Biochemist: The target is a class I SAM-dependent methyltransferase from Streptomyces: MALGGITKQATGFLARAYDSLSRPLHPSVAELIGRNIRSADGPWLEPFNGQHARQRMFRSLVGAVRPAALFESGSYRGASTRFLWHVSGKPVYTAEKNPNFARYVAREFRHVPEVKVLNHDSRDALQLLHSGGHIASSEPFLCYLDAHWNADIPLRDEVAFVLRNWPLSVIVIDDFKVPDDDGYGFDVYGRTELSLAYLGQAVGDSDILWPSCPARAETGYRRGCVVLASPKLAAIVGELPELRRIPGLTVTG

The starting nanobody, numbered sequentially rather than by an antibody scheme, is: EVQLVESGGGLVQPGGSLRLSCAASRFRVSIAYMYWVRQAPGKGLEWVSEIERIGGDTKYPDSVKGRFTISRDNAKNTLYLQMNSLRPEDTAVYYCAAKINYWYTADGDDYKNYRGQGTLVTVSS

Backbone model:
């Protein structure tokens, strides 16, 4: 079968169709389609939307936090998953709601036992990881919450659950409004901006940090992010040169 | 850890009805393959009903079809078994059970099975 001849235009259509499928395809078919579609998407298939300063930030976080495990919401085609495993060498639990992406990532990492795929909504995945004892609450835990959403925005629930159950945690949220740098894009769902105002009281007593790299100096799609550090990790995370605080910011619930 | 707690068992006359409840904790019933099994005195486990995690399709063996109805209430995180037209041969300990997918592998799903401690149903005159 000659699948290597798929045009860029046809590949673009297939990528959008593949992303919207709700029913699983046969694993061999899902893997083949996913592999061929990846080549058409540019920076969307690179870790963290092709943002090189964001990649450096993650390396610094892993080095400082020394997590025993990492969690990712939204595996997509596995670029961020691969990066997180490569820089940490630790178990990476990735939740992927779309069964076709979940099967694709499972096959991509079939020889990497440290990468664990859960075909669930991320909130259910976190609950199962906690109730199953897979990530001890006494160990450092790094979460990457990447918003791939519609009307049901899981982020507030995810943040509250992680901070409540893992007191040595750091949460990175992508596609998030950076309050003093409008060069960074962010997600809006209906009338809700992905922002501190949205998170409200879910942040608890965590330390709130932002990229030091200004948007104009970043590569890729220049999407904003926020880093929430549990109080016990706040000093270590707060000293990283890739992160900064914005003085005077508060959240109200 | 995952828990399933049954309630609603008791003594009932033939032809009567009972509704069993199963309270689930530390997972949502909507993500699991939920089912009821029973064990009559001196017998093995018998599958009684099931409800799919996706779509909510239900299945029953001929011995209870038309008399028993499995359902779930996602808001209360509870599974139910409505038992009507009860017969003495329905006397058993009834167990709530769940199959939960933890790991999604290239070769298929990896499930963990959970079962409650059971609730006794006695059907006699």
């Amino acid at each position: 079968m000659a699948l290597g001849g798929i045009t860029k235009q046809a590949t673009g259509f297939l990528a959008r169709a593949y992303d919207s499928l709700s029913r699983p395809l046969h694993p061999s078919v899902a893997e083949l389609i996913g592999r061929n579609i990846r080549s058409a998407d540019g920076p969307w298939l690179e870790p963290f939307n092709g943002q090189h300063a964001r990649q450096r930030m993650f390396r610094s976080l892993v080095g400082a936090v020394r997590p025993a495990a990492l969690f990712e919401s939204g595996s997509y085609r596995g670029a961020s998953t691969r990066f997180l495993w490569h820089v940490s060498g630790k178990p990476v639990y990735t939740a992927e709601k779309n069964p076709n992406f979940a099967r694709y990532v499972a096959r991509e990492f079939r020889h990497v036992p440290e990468v664990k795929v859960l075909n669930h909504d991320s909130r259910d995945a976190l609950q199962l990881l906690h109730s199953g004892g897979h990530i001890a609450s006494s160990e450092p835990f790094l979460c990457y919450l990447d918003a791939h959403w519609n009307a049901d925005i899981p982020l507030r629930d995810e943040v509250a659950f992680v901070l409540r159950n893992w007191p040595l945690s750091v949460i990175v949220i992508d596609d998030f409004k950076v309050p003093d740098d409008d060069g960074y894009g962010f997600d809006v769902y209906g009338r809700t901006e992905l922002s501190l105002a949205y998170l409200g009281q879910a942040v608890g007593d965590s330390d709130i940090l932002w990229p030091s790299c200004p948007a104009r100096a970043e590569t890729g799609y220049r999407r904003g992010c926020v880093v929430l550090a549990s109080p016990k990790l706040a000093a270590i995370v707060g000293e990283l040169p890739e992160l900064r605080r914005i003085p005077g910011l508060t959240v109200t619930g | 850890e995952v828990q399933l707690v049954e309630s609603g068992g008791g003594l009932v006359q033939p032809g009567g009805s009972l509704r069993l409840s199963c309270a689930a904790s530390r997972f949502r019933v909507s993500i699991a393959y939920m089912y009821w099994v029973r064990q009559a005195p001196g017998k093995g486990l018998e599958w009684v009903s099931e409800i799919e995690r996706i779509g909510g399709d239900t299945k029953y063996p001929d011995s209870v079809k038309g008399r028993f109805t499995i359902s779930r209430d996602n808001a209360k995180n509870t599974l139910y078994l409505q038992m009507n037209s009860l017969r003495p041969e329905d006397t058993a300990v009834y167990y709530c059970a769940a199959k939960i997918n933890y790991w999604y592998t290239a070769d298929g799903d990896d499930y963990k099975n959970y079962r409650g401690q059971g609730t006794l149903v006695t059907v006699s005159s």

Structural biologist: All structures and shifts in binding here are computed, and none has been checked by measurement.

Biochemist: What does Y104W do in the binder's CDR3?

Structural biologist: It is predicted to weaken binding, so the starting design stays. The tyrosine lies against target residues A102, R103, V117 and N119, hydrogen-bonds to R103, and pairs its backbone with that of V117. With tryptophan, the binder cannot be placed reliably. The larger ring may not fit, but that is an inference.

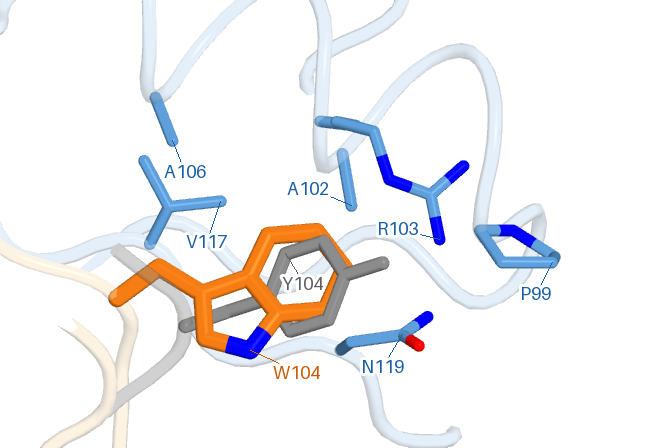
Binder change Y104W beside target A102, R103, V117 and N119, with the old side chain gray, the new one orange and target residues blue. Dashes in these pictures mark polar contacts in a single prediction; the text counts only contacts that most of the models share.

Biochemist: What about N101L, in the same loop?

Structural biologist: Computed binding goes up, making this the best design so far. Both residues make a backbone hydrogen bond to target H120. Nearby, binder W103 gains contact with target V117 and loses L129, while binder Y104 stops resting against V117. Leucine may alter how the loop settles, though the contacts do not clearly explain the gain.

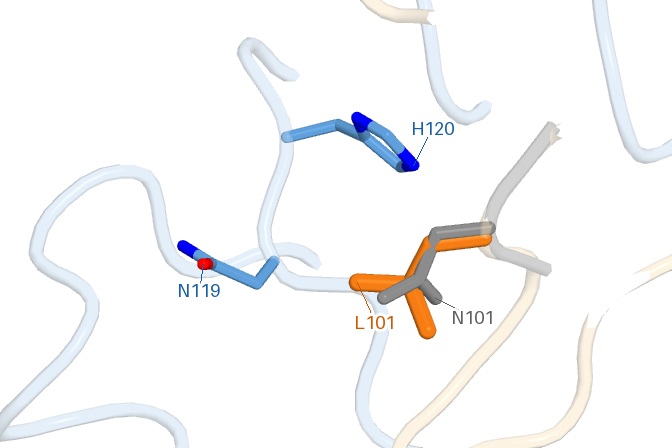
Binder change N101L with target N119 and H120.

Biochemist: How does R28E, in CDR1, compare?

Structural biologist: Predicted affinity falls sharply, and arginine is kept. It forms a salt bridge with target D124, whereas the glutamate variant has no dependable modelled arrangement. The likely reason is that reversing the charge replaces an attraction with repulsion between acidic side chains.

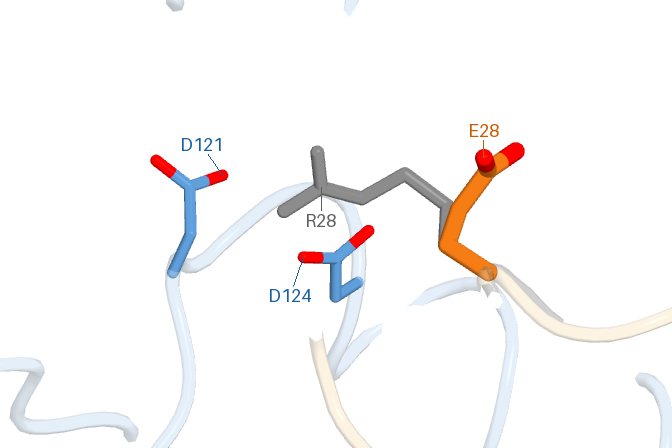
Binder change R28E with target D121 and D124.

Biochemist: And D110Y, back in CDR3?

Structural biologist: That is computed to be favorable, and it joins N101L in the best design so far. The aspartate has no persistent contact with the target, but tyrosine rests against target H134, and binder K112 gains a hydrogen bond to the same histidine. An aromatic ring probably offers the histidine a broad surface that a short carboxylate cannot.

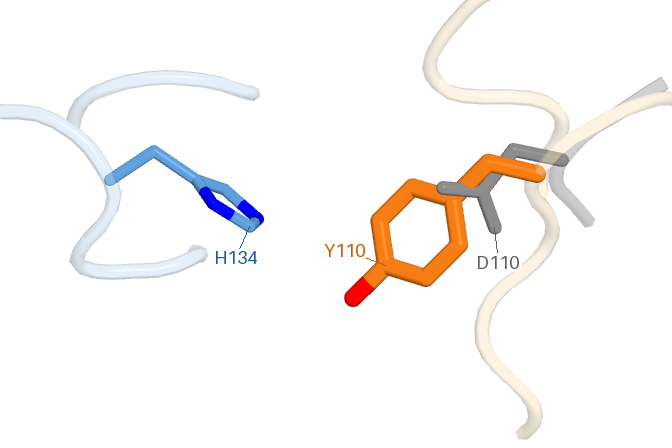
Binder change D110Y with target H134.

Biochemist: What happens with A106D in that loop?

Structural biologist: It is predicted to be tolerated, with essentially unchanged binding, so alanine stays. The alanine sits against target R110, while aspartate only grazes it. An acid near an arginine might suggest a salt bridge, but none appears. Opposite charges also need suitable geometry to repay the cost of shedding water.

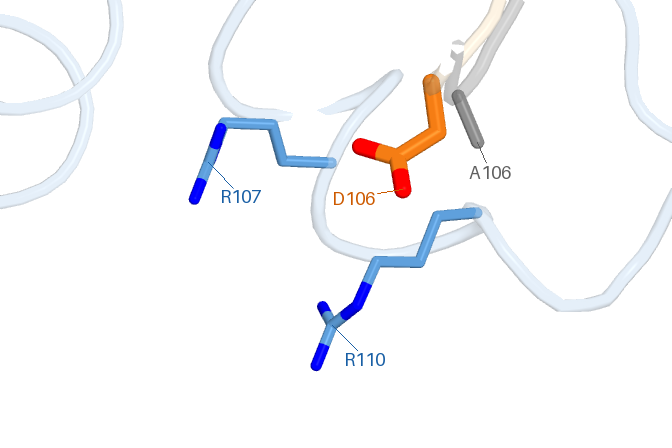
Binder change A106D with target R107 and R110.

Biochemist: What is the prediction for I31P in CDR1?

Structural biologist: It is predicted to be severely damaging and is dropped. Isoleucine fits against target H120, D124 and L128, and the proline variant yields no trustworthy complex. Proline has less reach and restricts the backbone, so it could both remove that packing and distort the loop carrying binder R28.

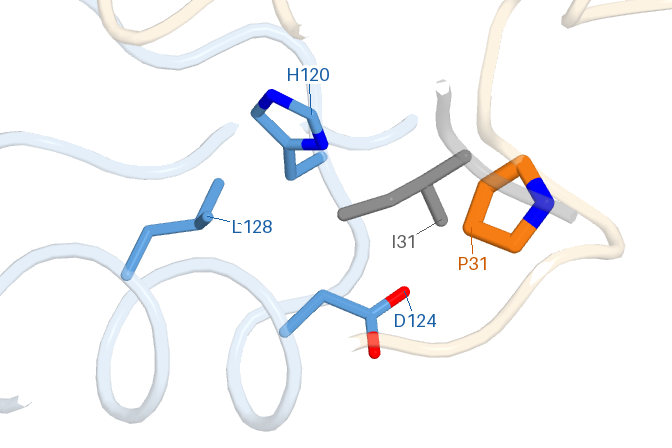
Binder change I31P with target H120, D124 and L128.

Biochemist: How does K112L, in CDR3, fare?

Structural biologist: Computed binding drops steeply, so lysine remains. It hydrogen-bonds to target H134 and the backbone of G132, while leucine makes no lasting contact. Elsewhere, binder Y102 gains contact with target L118 and a hydrogen bond to H134, but binder W103 loses target V117, and binder A106 loses target R110. The cost could come from the missing polar group, the wider rearrangement, or both.

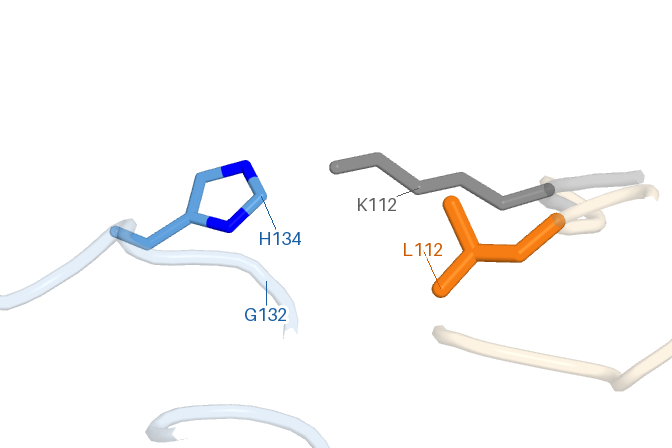
Binder change K112L with target G132 and H134.

Biochemist: What does I31T do in CDR1?

Structural biologist: Predicted affinity falls, and isoleucine is retained. Threonine keeps the contact with target D124 but gives up H120 and L128. A new hydrogen bond from R53, in the binder's CDR2, to the backbone of target N119 does not appear to compensate. Together with the proline variant, this suggests that the position needs enough nonpolar bulk to span the patch.

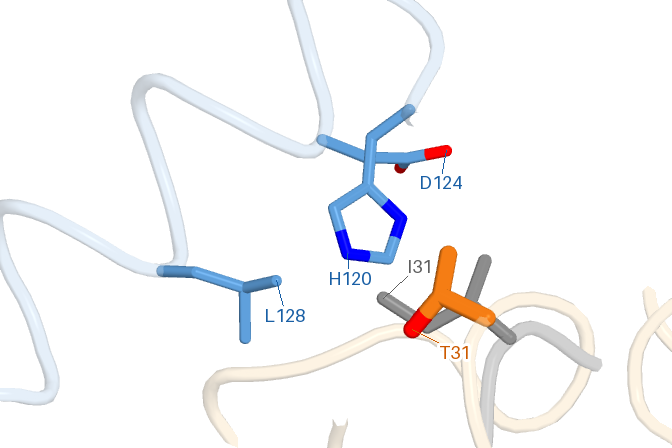
Binder change I31T with target H120, D124 and L128.

Biochemist: And T105S in CDR3?

Structural biologist: This is predicted to strengthen binding, and it is carried forward with N101L and D110Y. Threonine has no consistent target contact, and serine just brushes target V115 and K116. Binder A106 gains contact with target P113, although hydrogen bonds are lost between binder Y104 and target N119, and between binder K112 and target H134. Removing a methyl group may let the loop sit more comfortably, but the contacts alone do not settle the cause.

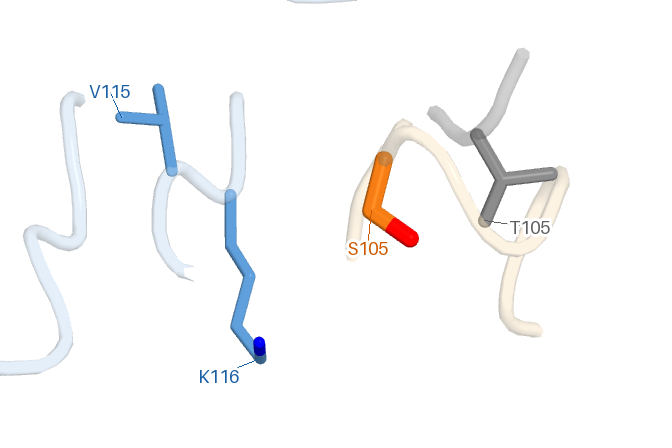
Binder change T105S with target V115 and K116.

Biochemist: What about nearby W103F?

Structural biologist: It is computed to be unfavorable, so tryptophan stays. Tryptophan lies across target Y93, K116, V117, L118, L129 and H134, and phenylalanine retains these except V117. Binder Y104 and K112 regain hydrogen bonds, but binder A106 loses target P113, and binder Y110 loses target H134. The smaller ring probably fills this largely hydrophobic site less completely.

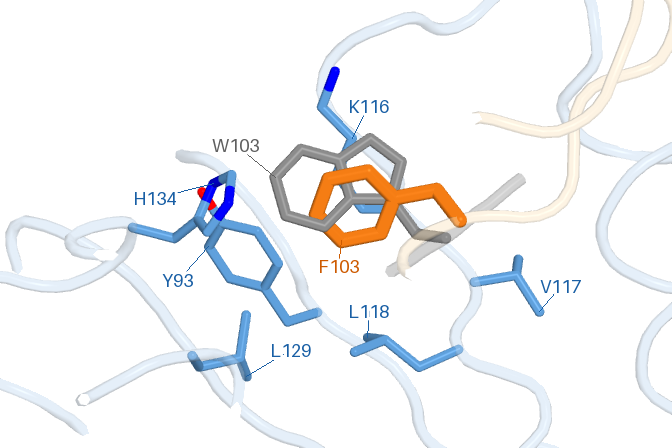
Binder change W103F with target Y93, K116, V117, L118, L129 and H134.

Biochemist: How does L101K compare with the best design so far?

Structural biologist: Computed binding goes down, and leucine is kept. The backbone hydrogen bond to target H120 survives. Binder Y104 trades contact with target N119 for V117, and binder R53 loses its hydrogen bond to N119. Since asparagine, leucine and lysine all make the backbone bond, leucine's advantage is presumably indirect, perhaps through nonpolar support of the loop.

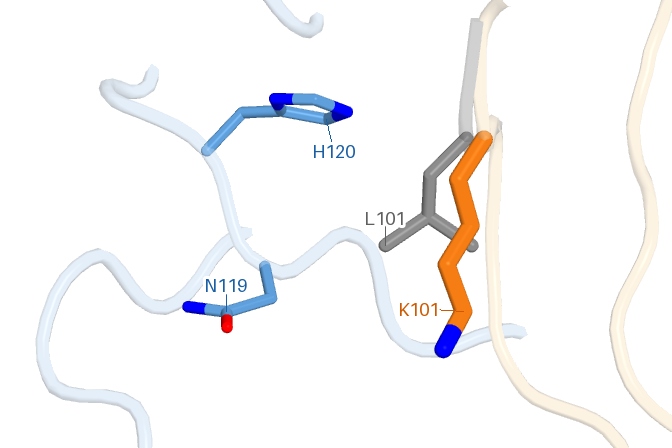
Binder change L101K with target N119 and H120.

Biochemist: What follows from Y110R in the binder?

Structural biologist: The change is predicted to weaken binding and is not adopted. Tyrosine lies against target H134, which arginine only skims. Binder S105 gains a hydrogen bond to the backbone of target P113, and binder D107 also meets that proline, apparently without making up the loss. With both aspartate and arginine behind tyrosine, ring packing seems more useful here than either charge.

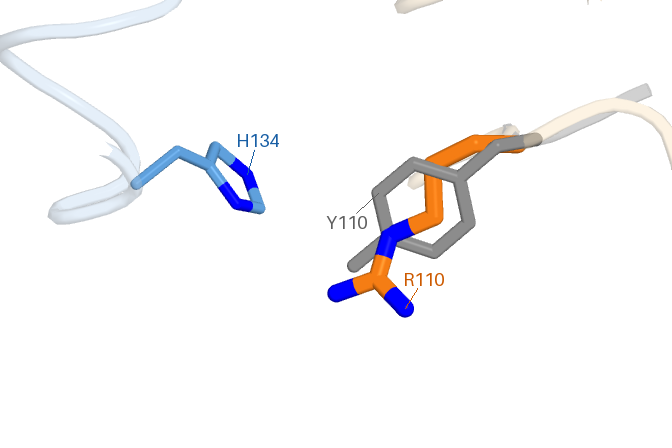
Binder change Y110R with target H134.

Biochemist: What does K112L do with serine now at binder position 105?

Structural biologist: Predicted affinity again falls a long way, so lysine stays. Here lysine only lightly contacts target G132 and H134, and leucine brushes L128 as the binder shifts on the target. Binder Y102 again gains target L118 and a hydrogen bond to H134. Binder R53, W103 and Y110 lose their contacts with target N119, L129 and H134, respectively. Lysine's own hydrogen bonds cannot explain both results, so it may help hold CDR3 in a suitable arrangement.

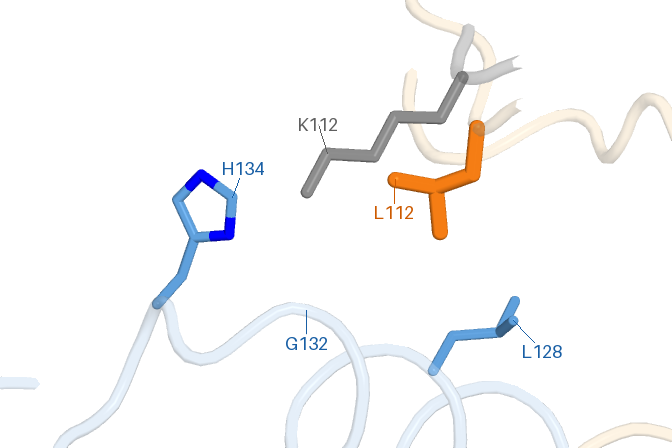
Binder change K112L with target L128, G132 and H134.

Biochemist: And Y104T in CDR3?

Structural biologist: That is predicted to be damaging, and tyrosine remains. Threonine preserves the backbone pairing with target V117 but loses the ring's contacts with target A102, R103, A106 and N119. Binder R53 also loses its hydrogen bond to target N119, while binder S105 gains contact with target K116 and binder K112 bonds to the backbone of target G132. Since tryptophan also fares worse, the site seems to suit tyrosine's particular size and shape.

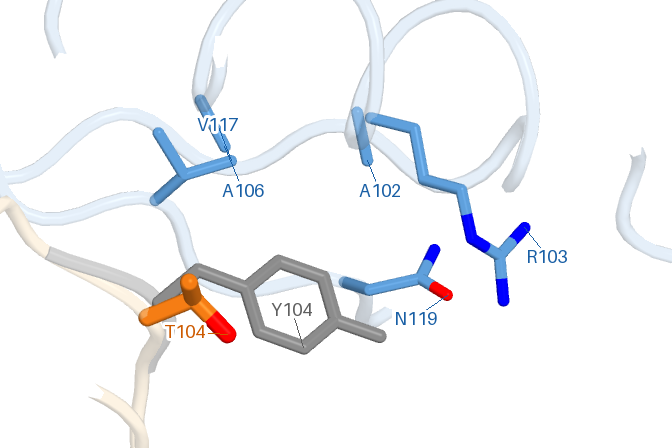
Binder change Y104T with target A102, R103, A106, V117 and N119.

Biochemist: Which variant comes out best overall?

Structural biologist: The one combining N101L, T105S and D110Y. Its predicted binding is far stronger than the starting design's, and its interface is modelled with confidence. Its sequence is: EVQLVESGGGLVQPGGSLRLSCAASRFRVSIAYMYWVRQAPGKGLEWVSEIERIGGDTKYPDSVKGRFTISRDNAKNTLYLQMNSLRPEDTAVYYCAAKILYWYSADGDYYKNYRGQGTLVTVSS

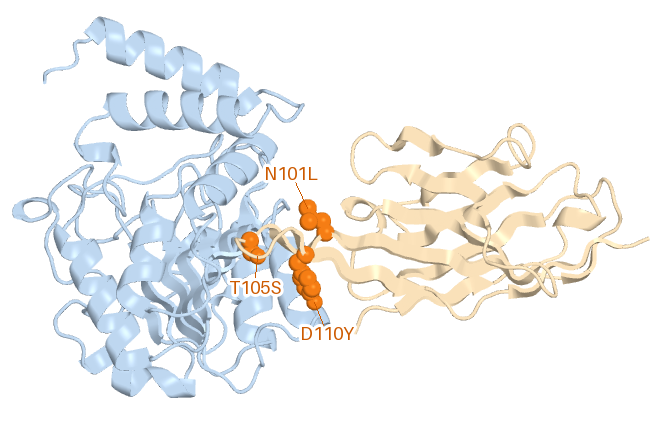
The whole final complex, with the target pale blue, the binder pale orange and the side chains changed by N101L, T105S and D110Y as orange spheres.

Biochemist: So what does this target want from a binder?

Structural biologist: The predictions favor an aromatic CDR3. Binder W103 covers the hydrophobic site around target Y93, L118 and L129, while binder Y104 lies against the target helix bearing A102 and R103 and pairs its backbone with V117. Binder Y102 and Y110 both meet target H134. In CDR1, the predictions favor a positive R28 opposite target D124 and a nonpolar I31 against target H120 and L128.

They also favor leucine at binder position 101, serine at 105 and lysine at 112, side chains that touch the target little but may shape the loop. They argue against an acid at binder position 28, proline or threonine at 31, a smaller ring at 103, tryptophan or threonine at 104, lysine at 101, either charge at 110 and leucine at 112. Extra hydrogen bonds elsewhere do not reliably make up for lost packing in these computed complexes.